Researcher: This site on a gammaproteobacterial histidine kinase mixes oily helical surface with many acidic side chains. How does a minibinder cover the first while accommodating the charge of the second?

The target sequence is MSEHQHIDHDALAELRDVMEDEFVILVNTFLQDADDRLEQLRAGAASEDAEEVRKMAHSFKGSCINIGAPELAERCRTAEQRGRYGDLSDIHDCISAIEAELGAVRQELAHFRDG

The starting binder is KKKKKDSEKKKLKDILPKLLLKILFLKFRLKKELKRILPWKKDDGDGGPDPMDIKEFLEIVLKAIEDMIEYIEEYLKEFDELEEEKEKEKKELK

In silico complex, binder last:
């Protein structure tokens, strides 16, 4: 019913099983890194630095794929494309979409971490 | 004012947690491969492939990764200890 593609539950269950006590550290490190990258994306957009936007979005996309957040990764891919082609006209909308999906991902990850 | 050292410390504080995240995912992938490759039954080693060579290789790689994690964590701990020493020097009172 409300099963969105925010996180891949099977992938996260496997990650938790394999990493054991390091799963909590991994989740917390990912979330802190995601907040830093979101801030760096905003700074790149504000300075109209398309290469900075491309680099940060590309790296962020990789982390999202690894944690099992496919929709967040796709939104990062969109921002990466804007930076690659130097068209930042809608970049703040892209960043807002990333921030909204990160919020959903954070809540889902917190449930996995605390459960 | 000598801000060059502080700027390099700040960059290192930013880089090491990102490196740690990548190394943790690498560790996950290697542990997952170890579980995939090694058979469940360990007593079947006479007739099948030799999983001991693969297991030993992966354990060597995992040990190197664990050493890298410990090195990063010790380096970050030294930053915390240096900050505590700065606080003690500011006190100066006995």
């Amino acid at each position: 019913m409300s099963e969105h593609q925010h996180i891949d539950h099977d992938a996260l269950a496997e990650l938790r099983d394999v990493m054991e006590d390091e799963f909590v550290i991994l989740v917390n490190t990912f979330l802190q890194d995601a907040d830093d990258r979101l801030e760096q994306l905003r700074a790149g957009a504000a300075s109209e630095d398309a290469e900075e936007v491309r680099k940060m979005a590309h790296s962020f996309k990789g982390s999202c794929i690894n944690i099992g957040a496919p929709e967040l990764a796709e939104r990062c891919r969109t921002a990466e494309q804007r930076g690659r082609y130097g068209d930042l006209s809608d970049i703040h909308d892209c960043i807002s979409a990333i921030e909204a999906e990160l919020g959903a991902v954070r809540q889902e990850l917190a449930h996995f971490r605390d459960g | 004012k000598k801000k060059k050292k502080d700027s390099e410390k700040k960059k290192l504080k930013d880089i090491l947690p990102k490196l740690l995240l990548k190394i943790l995912f690498l560790k996950f992938r290697l542990k997952k491969e170890l579980k995939r490759i090694l058979p469940w039954k360990k007593d079947d080693g006479d007739g099948g492939p030799d999983p001991m060579d693969i297991k030993e290789f992966l354990e060597i790689v995992l040990k190197a990764i664990e050493d890298m994690i410990e090195y990063i964590e010790e380096y970050l701990k030294e930053f915390d200890e240096l900050e505590e020493e700065k606080e003690k020097e500011k006190k100066e009172l006995k």

Modeller: All structures and binding outcomes here come from computation, and none from measurement. The binder's first helix lays Leu21, Leu24, Phe25 and Phe28 across a patch that includes target Leu15, Val18, Met19, Leu26 and Phe30. Binder Lys27, Lys32 and Lys35 form salt bridges with target Glu22, Glu14 and Asp17, respectively. Each variant mutates the best binder so far, the parent sequence, and is compared with it.

Researcher: Evaluate p.Phe25Tyr + p.Lys31Arg: better binder, worse binder, or equivalent?

Modeller: A worse binder, as predicted. Binder Phe25 nestles against target Leu15, Leu26, Asn66 and Ile67, while binder Lys31 hydrogen-bonds to the target's Val18 backbone. The variant cannot be placed reliably. Burying tyrosine's hydroxyl may be costly, but either mutation could be responsible.

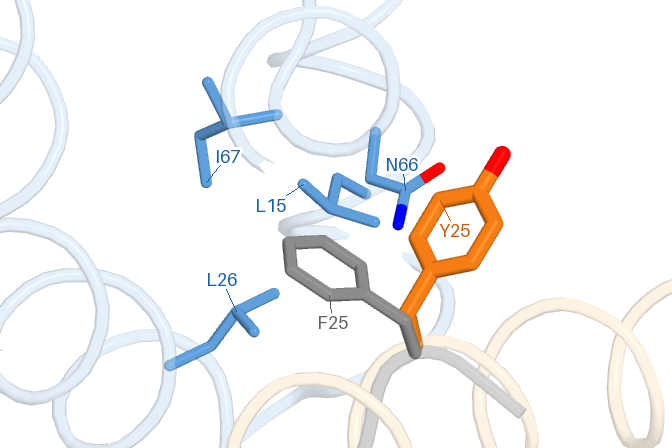
The p.Phe25Tyr site, with the old side chain gray, the new one orange, and target Leu15, Leu26, Asn66 and Ile67 blue. Each close-up shows one of several predicted models, with close polar atoms joined by dashes; the text counts only contacts that most of the models share.

Researcher: Does p.Phe25Leu + p.Lys27Arg compromise binding relative to the parent sequence?

Modeller: Yes, predicted binding suffers greatly, and no dependable pose emerges. Leucine may underfill the ring's space, and arginine may fit less well than lysine against target Met19 and Glu22.

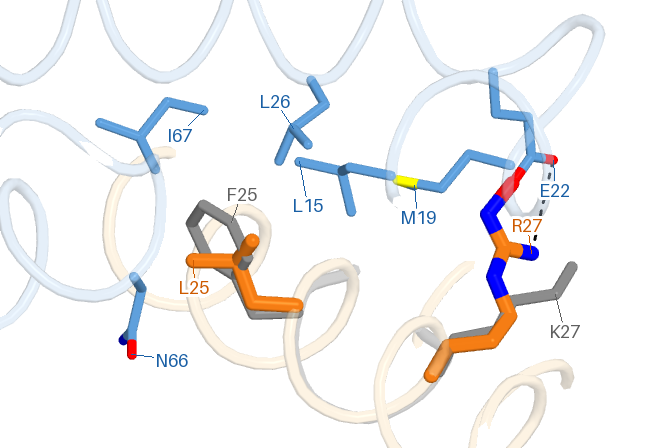
p.Phe25Leu + p.Lys27Arg beside target Leu15, Met19, Glu22 and Leu26.

Researcher: What is your verdict on p.Leu24Ile + p.Phe28Ile: a help, a hindrance, or neither?

Modeller: A large predicted hindrance. Binder Leu24 rests on target Leu26, and binder Phe28 spans target Glu14, Leu15, Val18 and Met19. The new contacts are uncertain. Isoleucine stays oily but branches near the backbone, which suggests that shape matters too.

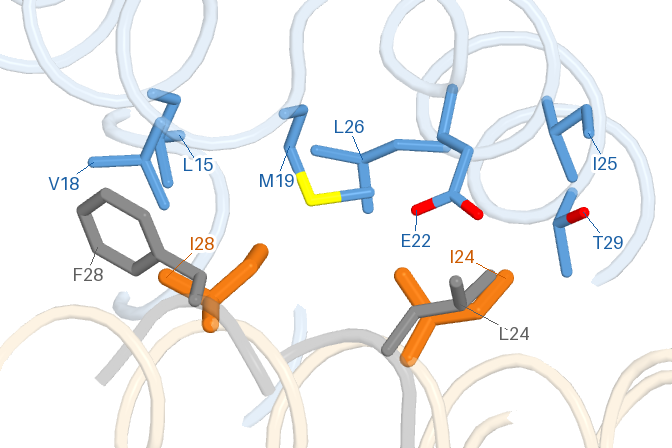
p.Leu24Ile + p.Phe28Ile beside target Leu15, Val18, Met19 and Leu26.

Researcher: Is the p.Pro17Asn + p.Lys32Arg variant worth pursuing?

Modeller: Yes, it is predicted to bind better and becomes the parent sequence. Proline only grazes target Thr29, while asparagine also brushes target Gln32, Asp33 and Asp36. Arginine keeps the bridge to target Glu14, with less packing, and binder Leu24 gains contact with target Ile25. Removing proline may regularize the helix, though neither mutation is tested alone.

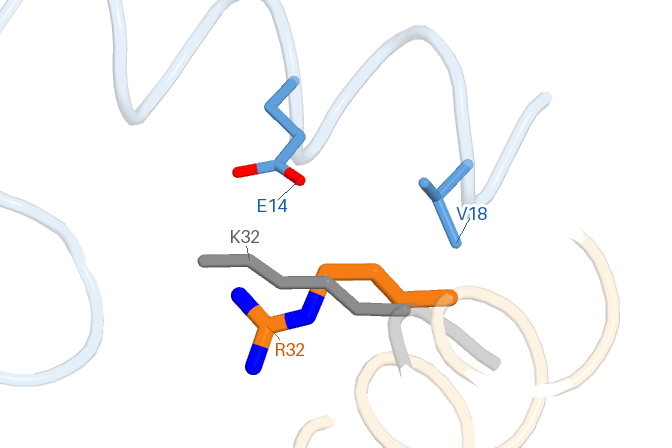
p.Lys32Arg beside target Glu14 and Val18.

Researcher: Is p.Phe25Glu + p.Glu73Ala better, worse, or equivalent?

Modeller: Worse, by prediction. Binder Glu25 hydrogen-bonds to target Asn66 but gives up the ring's packing against target Leu15, Leu26 and Ile67, probably a poor exchange. On the binder's second helix, position 73 loses its faint contact with target Ile25.

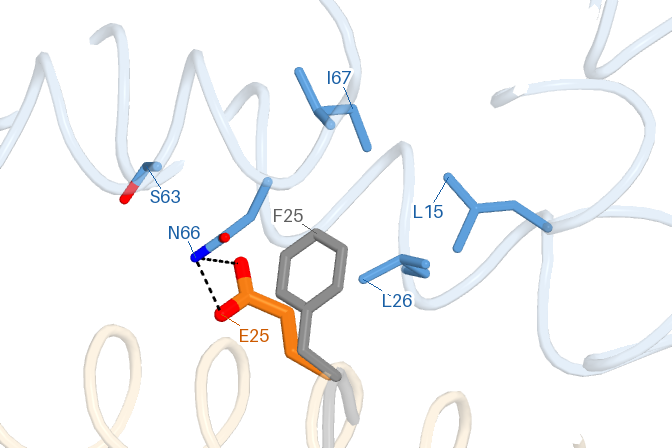
p.Phe25Glu among target Leu15, Leu26, Asn66 and Ile67.

Researcher: Does p.Leu24Met + p.Arg32Lys compromise binding?

Modeller: No, predicted binding matches the parent sequence, which stays. Methionine covers target Ile25 and Leu26 as leucine does. Lysine retains the bridge to target Glu14 and adds packing there and on target Val18. Both positions seem to accept these similar side chains.

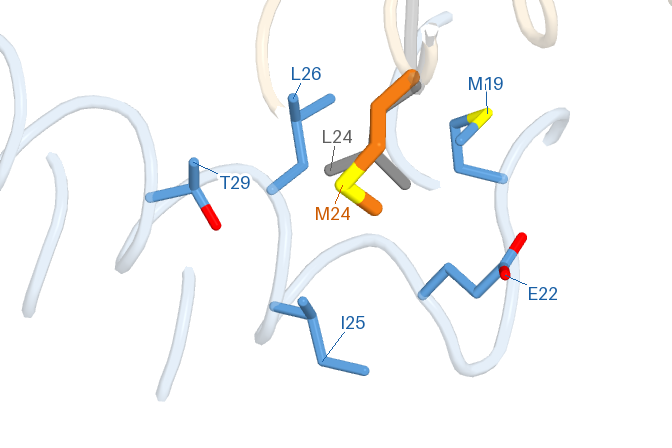
p.Leu24Met beside target Ile25 and Leu26.

Researcher: Does p.Leu24Glu + p.Phe28Met + p.Arg36Tyr + p.Glu73Ala help, hinder, or do neither?

Modeller: It greatly hinders modelled binding, leaving the pose unresolved. Putting a charge against target Ile25 and Leu26 and removing the ring over target Val18 and Met19 are both plausible causes. Binder Arg36 and Glu73 have little or no target contact to lose.

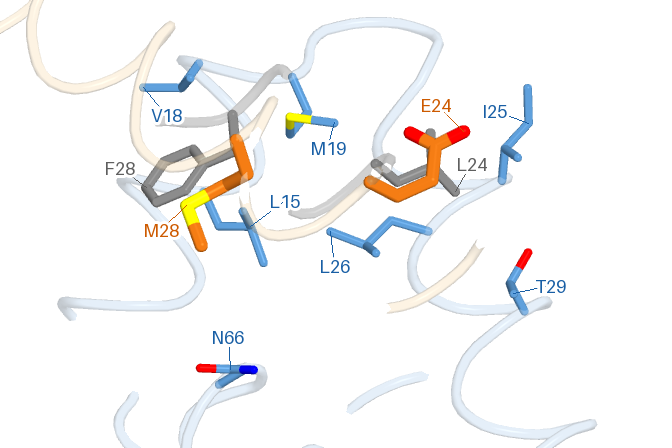
p.Leu24Glu + p.Phe28Met near target Val18, Met19, Ile25 and Leu26.

Researcher: Is p.Lys18Ala + p.Lys27Leu worth pursuing?

Modeller: No, it is expected to bind far worse, with no trustworthy placement. Binder Lys18 hydrogen-bonds to target Ser59, although it sits near the positive target Arg37. Binder Lys27 bridges to target Glu22. Neither replacement can make those polar bonds, and this pair cannot tell us which loss matters.

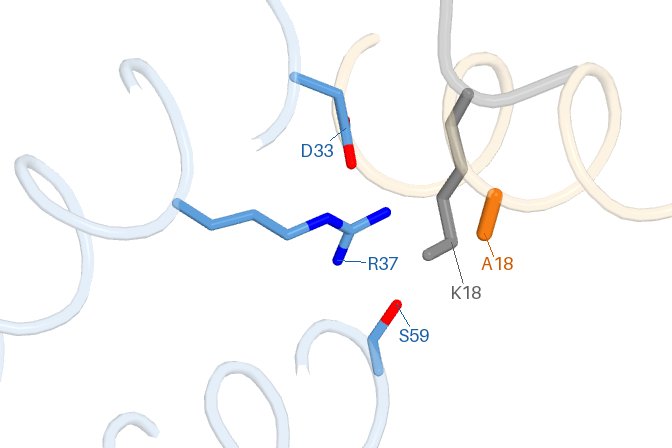
p.Lys18Ala near target Asp33, Arg37 and Ser59.

Researcher: Evaluate p.Leu24Gln + p.Phe25Gln + p.Phe28Met + p.Lys31Phe: better, worse, or equivalent?

Modeller: Far worse in the prediction, with no clear binding arrangement. Polar glutamines replace two oily contacts with target Leu26, the ring over target Met19 disappears, and phenylalanine cannot donate lysine's hydrogen bond to target Val18. Any of these could contribute.

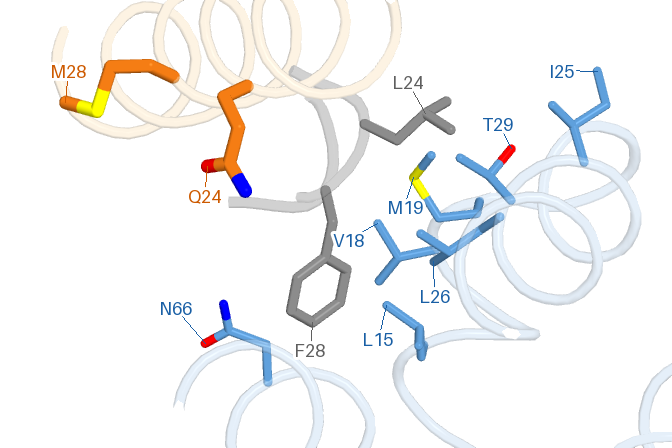
p.Leu24Gln + p.Phe28Met, overlaid on the parent's pose, near target Val18, Met19, Ile25 and Leu26.

Researcher: Does p.Leu20Glu + p.Phe25Trp compromise binding?

Modeller: Yes, computed binding falls sharply. Binder position 20 goes from packing against target Thr29 to skimming it. Tryptophan keeps phenylalanine's partners, but binder Lys31 loses its hydrogen bond to target Val18. The larger ring may shift the helix, or the glutamate may be the problem.

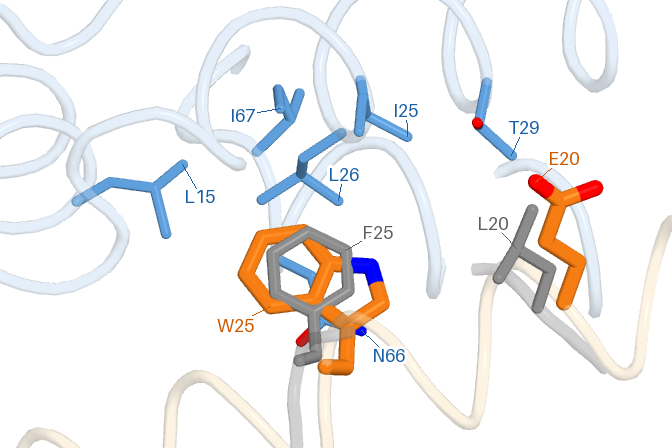
p.Leu20Glu + p.Phe25Trp beside target Leu15, Leu26, Thr29 and Ile67.

Researcher: Your verdict on p.Leu20Tyr + p.Lys27Arg: help, hindrance, or neither?

Modeller: A major hindrance to predicted binding. Tyrosine still meets target Thr29, arginine still bridges to target Glu22, and binder Lys31 gains a bridge there too. Binder Asp14 also parts from the like-charged target Asp36. However, binder positions 27, 24 and 25 lose target Met19, Ile25 and Leu15, respectively. Better charge pairing apparently cannot repay that packing.

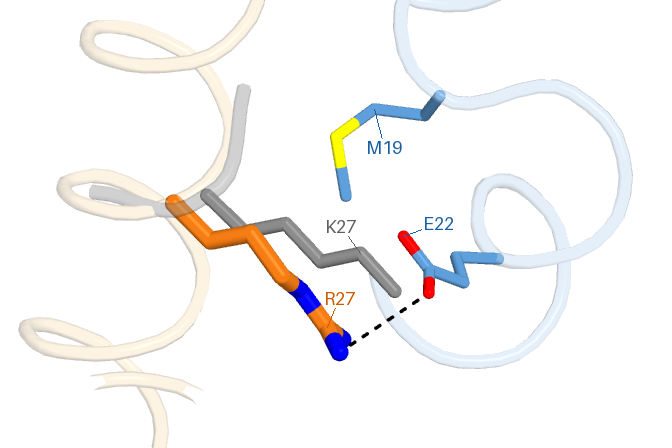
p.Lys27Arg beside target Met19 and Glu22.

Researcher: Is p.Asn17Lys + p.Glu73Leu worth pursuing?

Modeller: Not for binding, which is predicted to be about unchanged, so the parent sequence stays. Glancing contacts give way to a lysine bridge with target Asp36 and leucine packing against target Ile25. The contacts do not explain why no benefit follows.

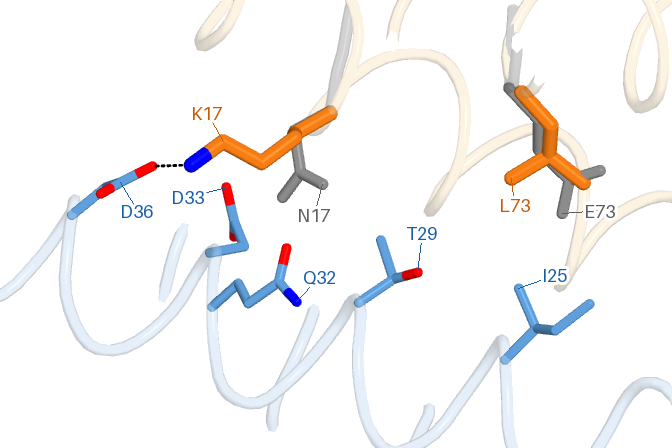
p.Asn17Lys + p.Glu73Leu near target Ile25, Thr29 and Asp36.

Researcher: Is p.Asp14Ile + p.Asp80Asn a better, worse, or equivalent binder?

Modeller: A better one, by prediction, and both mutations carry forward. Binder Asp14 puts a negative charge near target Asp36, whereas isoleucine packs against it. Binder Lys18 gains a bridge to target Asp33 and hydrogen bonds to target Ser63 and the Ser59 backbone. Relief of repulsion is a likely reason. Binder position 80 makes no lasting contact, but losing its charge could also suit this acidic target.

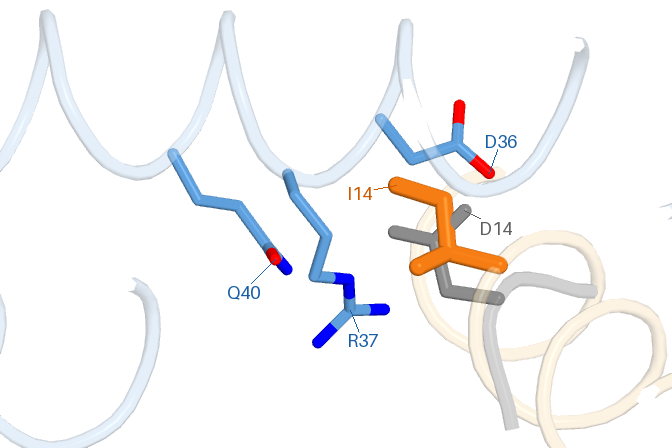
p.Asp14Ile beside target Asp36, Arg37 and Gln40.

Researcher: Does p.Lys27Leu + p.Glu81Lys compromise binding relative to this parent sequence?

Modeller: Yes, severely in the model, and the pose becomes uncertain. Binder Glu81 has no stable target contact, so suspicion falls on binder Lys27. Leucine might mimic its packing against target Met19, but cannot pair with target Glu22's charge.

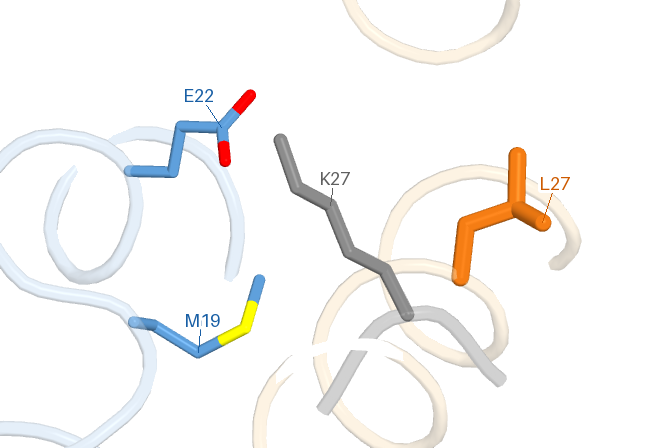
p.Lys27Leu, overlaid on the parent's pose, beside target Met19 and Glu22.

Researcher: On this parent sequence, is p.Lys18Ala + p.Lys27Leu a help, a hindrance, or neither?

Modeller: Again a large predicted hindrance, without a reliable pose. The pair now removes bridges to both target Asp33 and Glu22, plus hydrogen bonds to target Ser59 and Ser63. The two effects remain entangled.

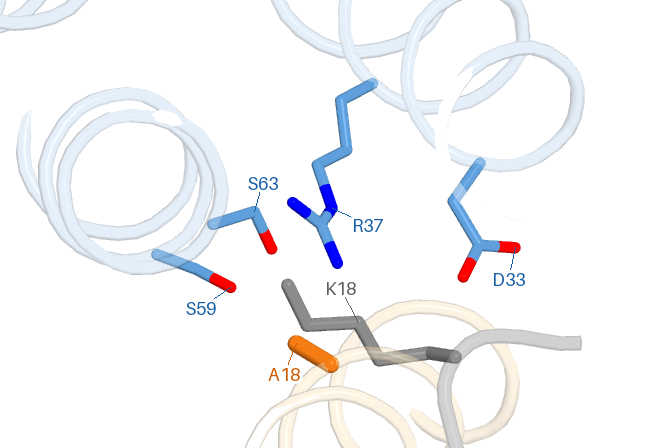
p.Lys18Ala near target Asp33, Arg37, Ser59 and Ser63.

Researcher: Is p.Leu20Met + p.Phe25Gln + p.Phe28Leu + p.Ile69Val worth pursuing?

Modeller: No, modelled binding is far worse, and the new contacts are unresolved. Both rings around target Leu15 disappear. That seems more consequential than altering binder Leu20, against target Thr29, or binder Ile69, which hardly reaches target Glu22.

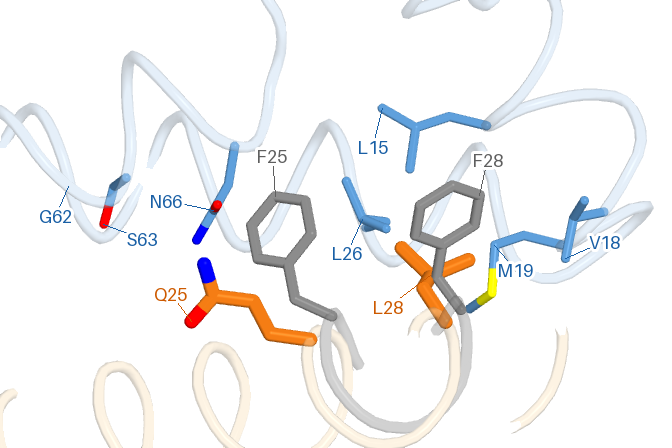
p.Phe25Gln + p.Phe28Leu, overlaid on the parent's pose, near target Leu15, Val18, Met19 and Leu26.

Researcher: Evaluate p.Lys27Leu + p.Glu73Met: better, worse, or equivalent?

Modeller: Far worse, as computed, with no settled placement. Binder Glu73 only brushes target Ile25, and an earlier variant tolerates leucine there. The likelier cause is again the missing bridge from binder Lys27 to target Glu22.

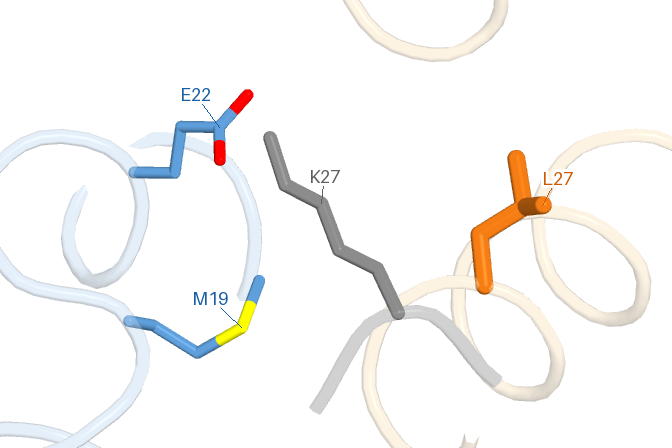
p.Lys27Leu, superimposed on the parent's pose, with target Met19 and Glu22.

Researcher: Does p.Lys18Ala + p.Lys27Ala + p.Ala64Lys + p.Glu87Leu compromise binding?

Modeller: Yes, the predicted loss is large and the pose doubtful. Binder positions 64 and 87 have no persistent target contact in the parent sequence. The alanines remove the bridges to target Asp33 and Glu22, along with the long side chain that lies against target Met19.

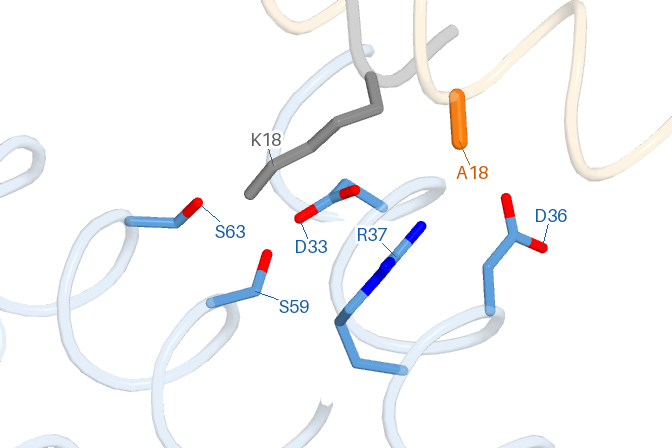
p.Lys18Ala, overlaid on the parent's pose, near target Asp33, Arg37, Ser59 and Ser63.

Researcher: And your verdict on p.Lys18Ala + p.Leu38Lys + p.Trp40Ala + p.Met52Lys: help, hindrance, or neither?

Modeller: A predicted help, and all are kept. Binder Ala18 gives up lysine's polar bonds and only grazes target Asp33 and Arg37, but it also removes a like charge near that arginine. The other positions, in the binder's loop and second helix, make no sustained target contact before or after. Shedding oily side chains and adding positive charge may help, though no mutation is isolated. Since binder Lys27 remains here, its removal probably explains the earlier losses involving p.Lys18Ala.

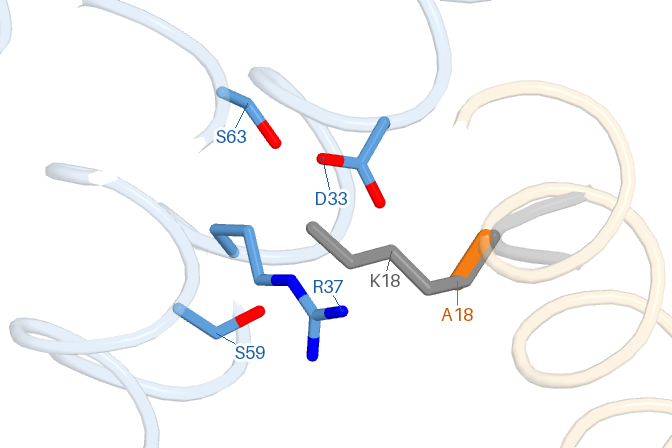
p.Lys18Ala with target Asp33, Arg37, Ser59 and Ser63.

Researcher: Which design is best overall?

Modeller: That variant, which is predicted to bind far better than the start, with a confidently modelled interface. It carries p.Asp14Ile + p.Pro17Asn + p.Lys18Ala + p.Lys32Arg + p.Leu38Lys + p.Trp40Ala + p.Met52Lys + p.Asp80Asn.

Its sequence is KKKKKDSEKKKLKIILNALLLKILFLKFRLKRELKRIKPAKKDDGDGGPDPKDIKEFLEIVLKAIEDMIEYIEEYLKEFNELEEEKEKEKKELK

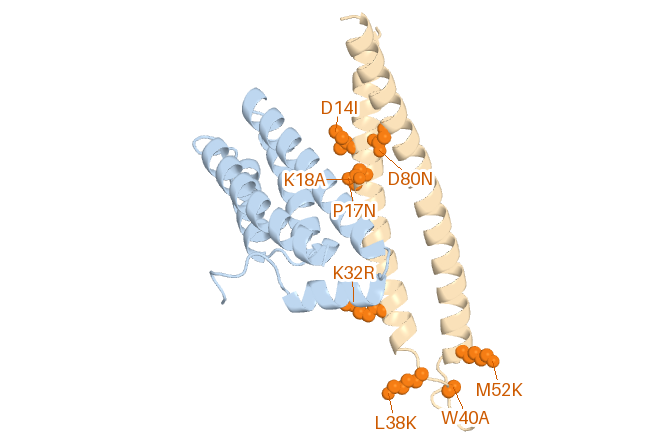
The whole final complex, with the target pale blue, the binder pale orange, and side chains that differ from the start as orange spheres.

Researcher: What does this target want from a binder?

Modeller: The predictions favor a helix with a closely fitted oily face. Binder Phe25 and Phe28 cover the patch around target Leu15, Met19 and Leu26, while binder Leu20, Leu21 and Leu24 gather around target Thr29. Methionine also appears acceptable at binder position 24.

Around that face, they favor positive side chains paired with acids. The clearest case is binder Lys27, which both lies against target Met19 and bridges to target Glu22. Binder Lys10, Arg32 (or lysine) and Lys35 pair with target Glu39, Glu14 and Asp17, and binder Lys31 bonds to the target's Val18 backbone. Earlier in the helix, the favored design uses uncharged residues: binder Ile14 against target Asp36, binder Asn17 bonded to the target's Thr29 backbone, and alanine at binder position 18.

The predictions argue against replacing either phenylalanine or Lys27 in the binder, even with similar residues, against polar side chains at binder positions 20 and 24, and against an acid facing target Asp36. Because every variant combines mutations, these preferences for individual positions remain inferences.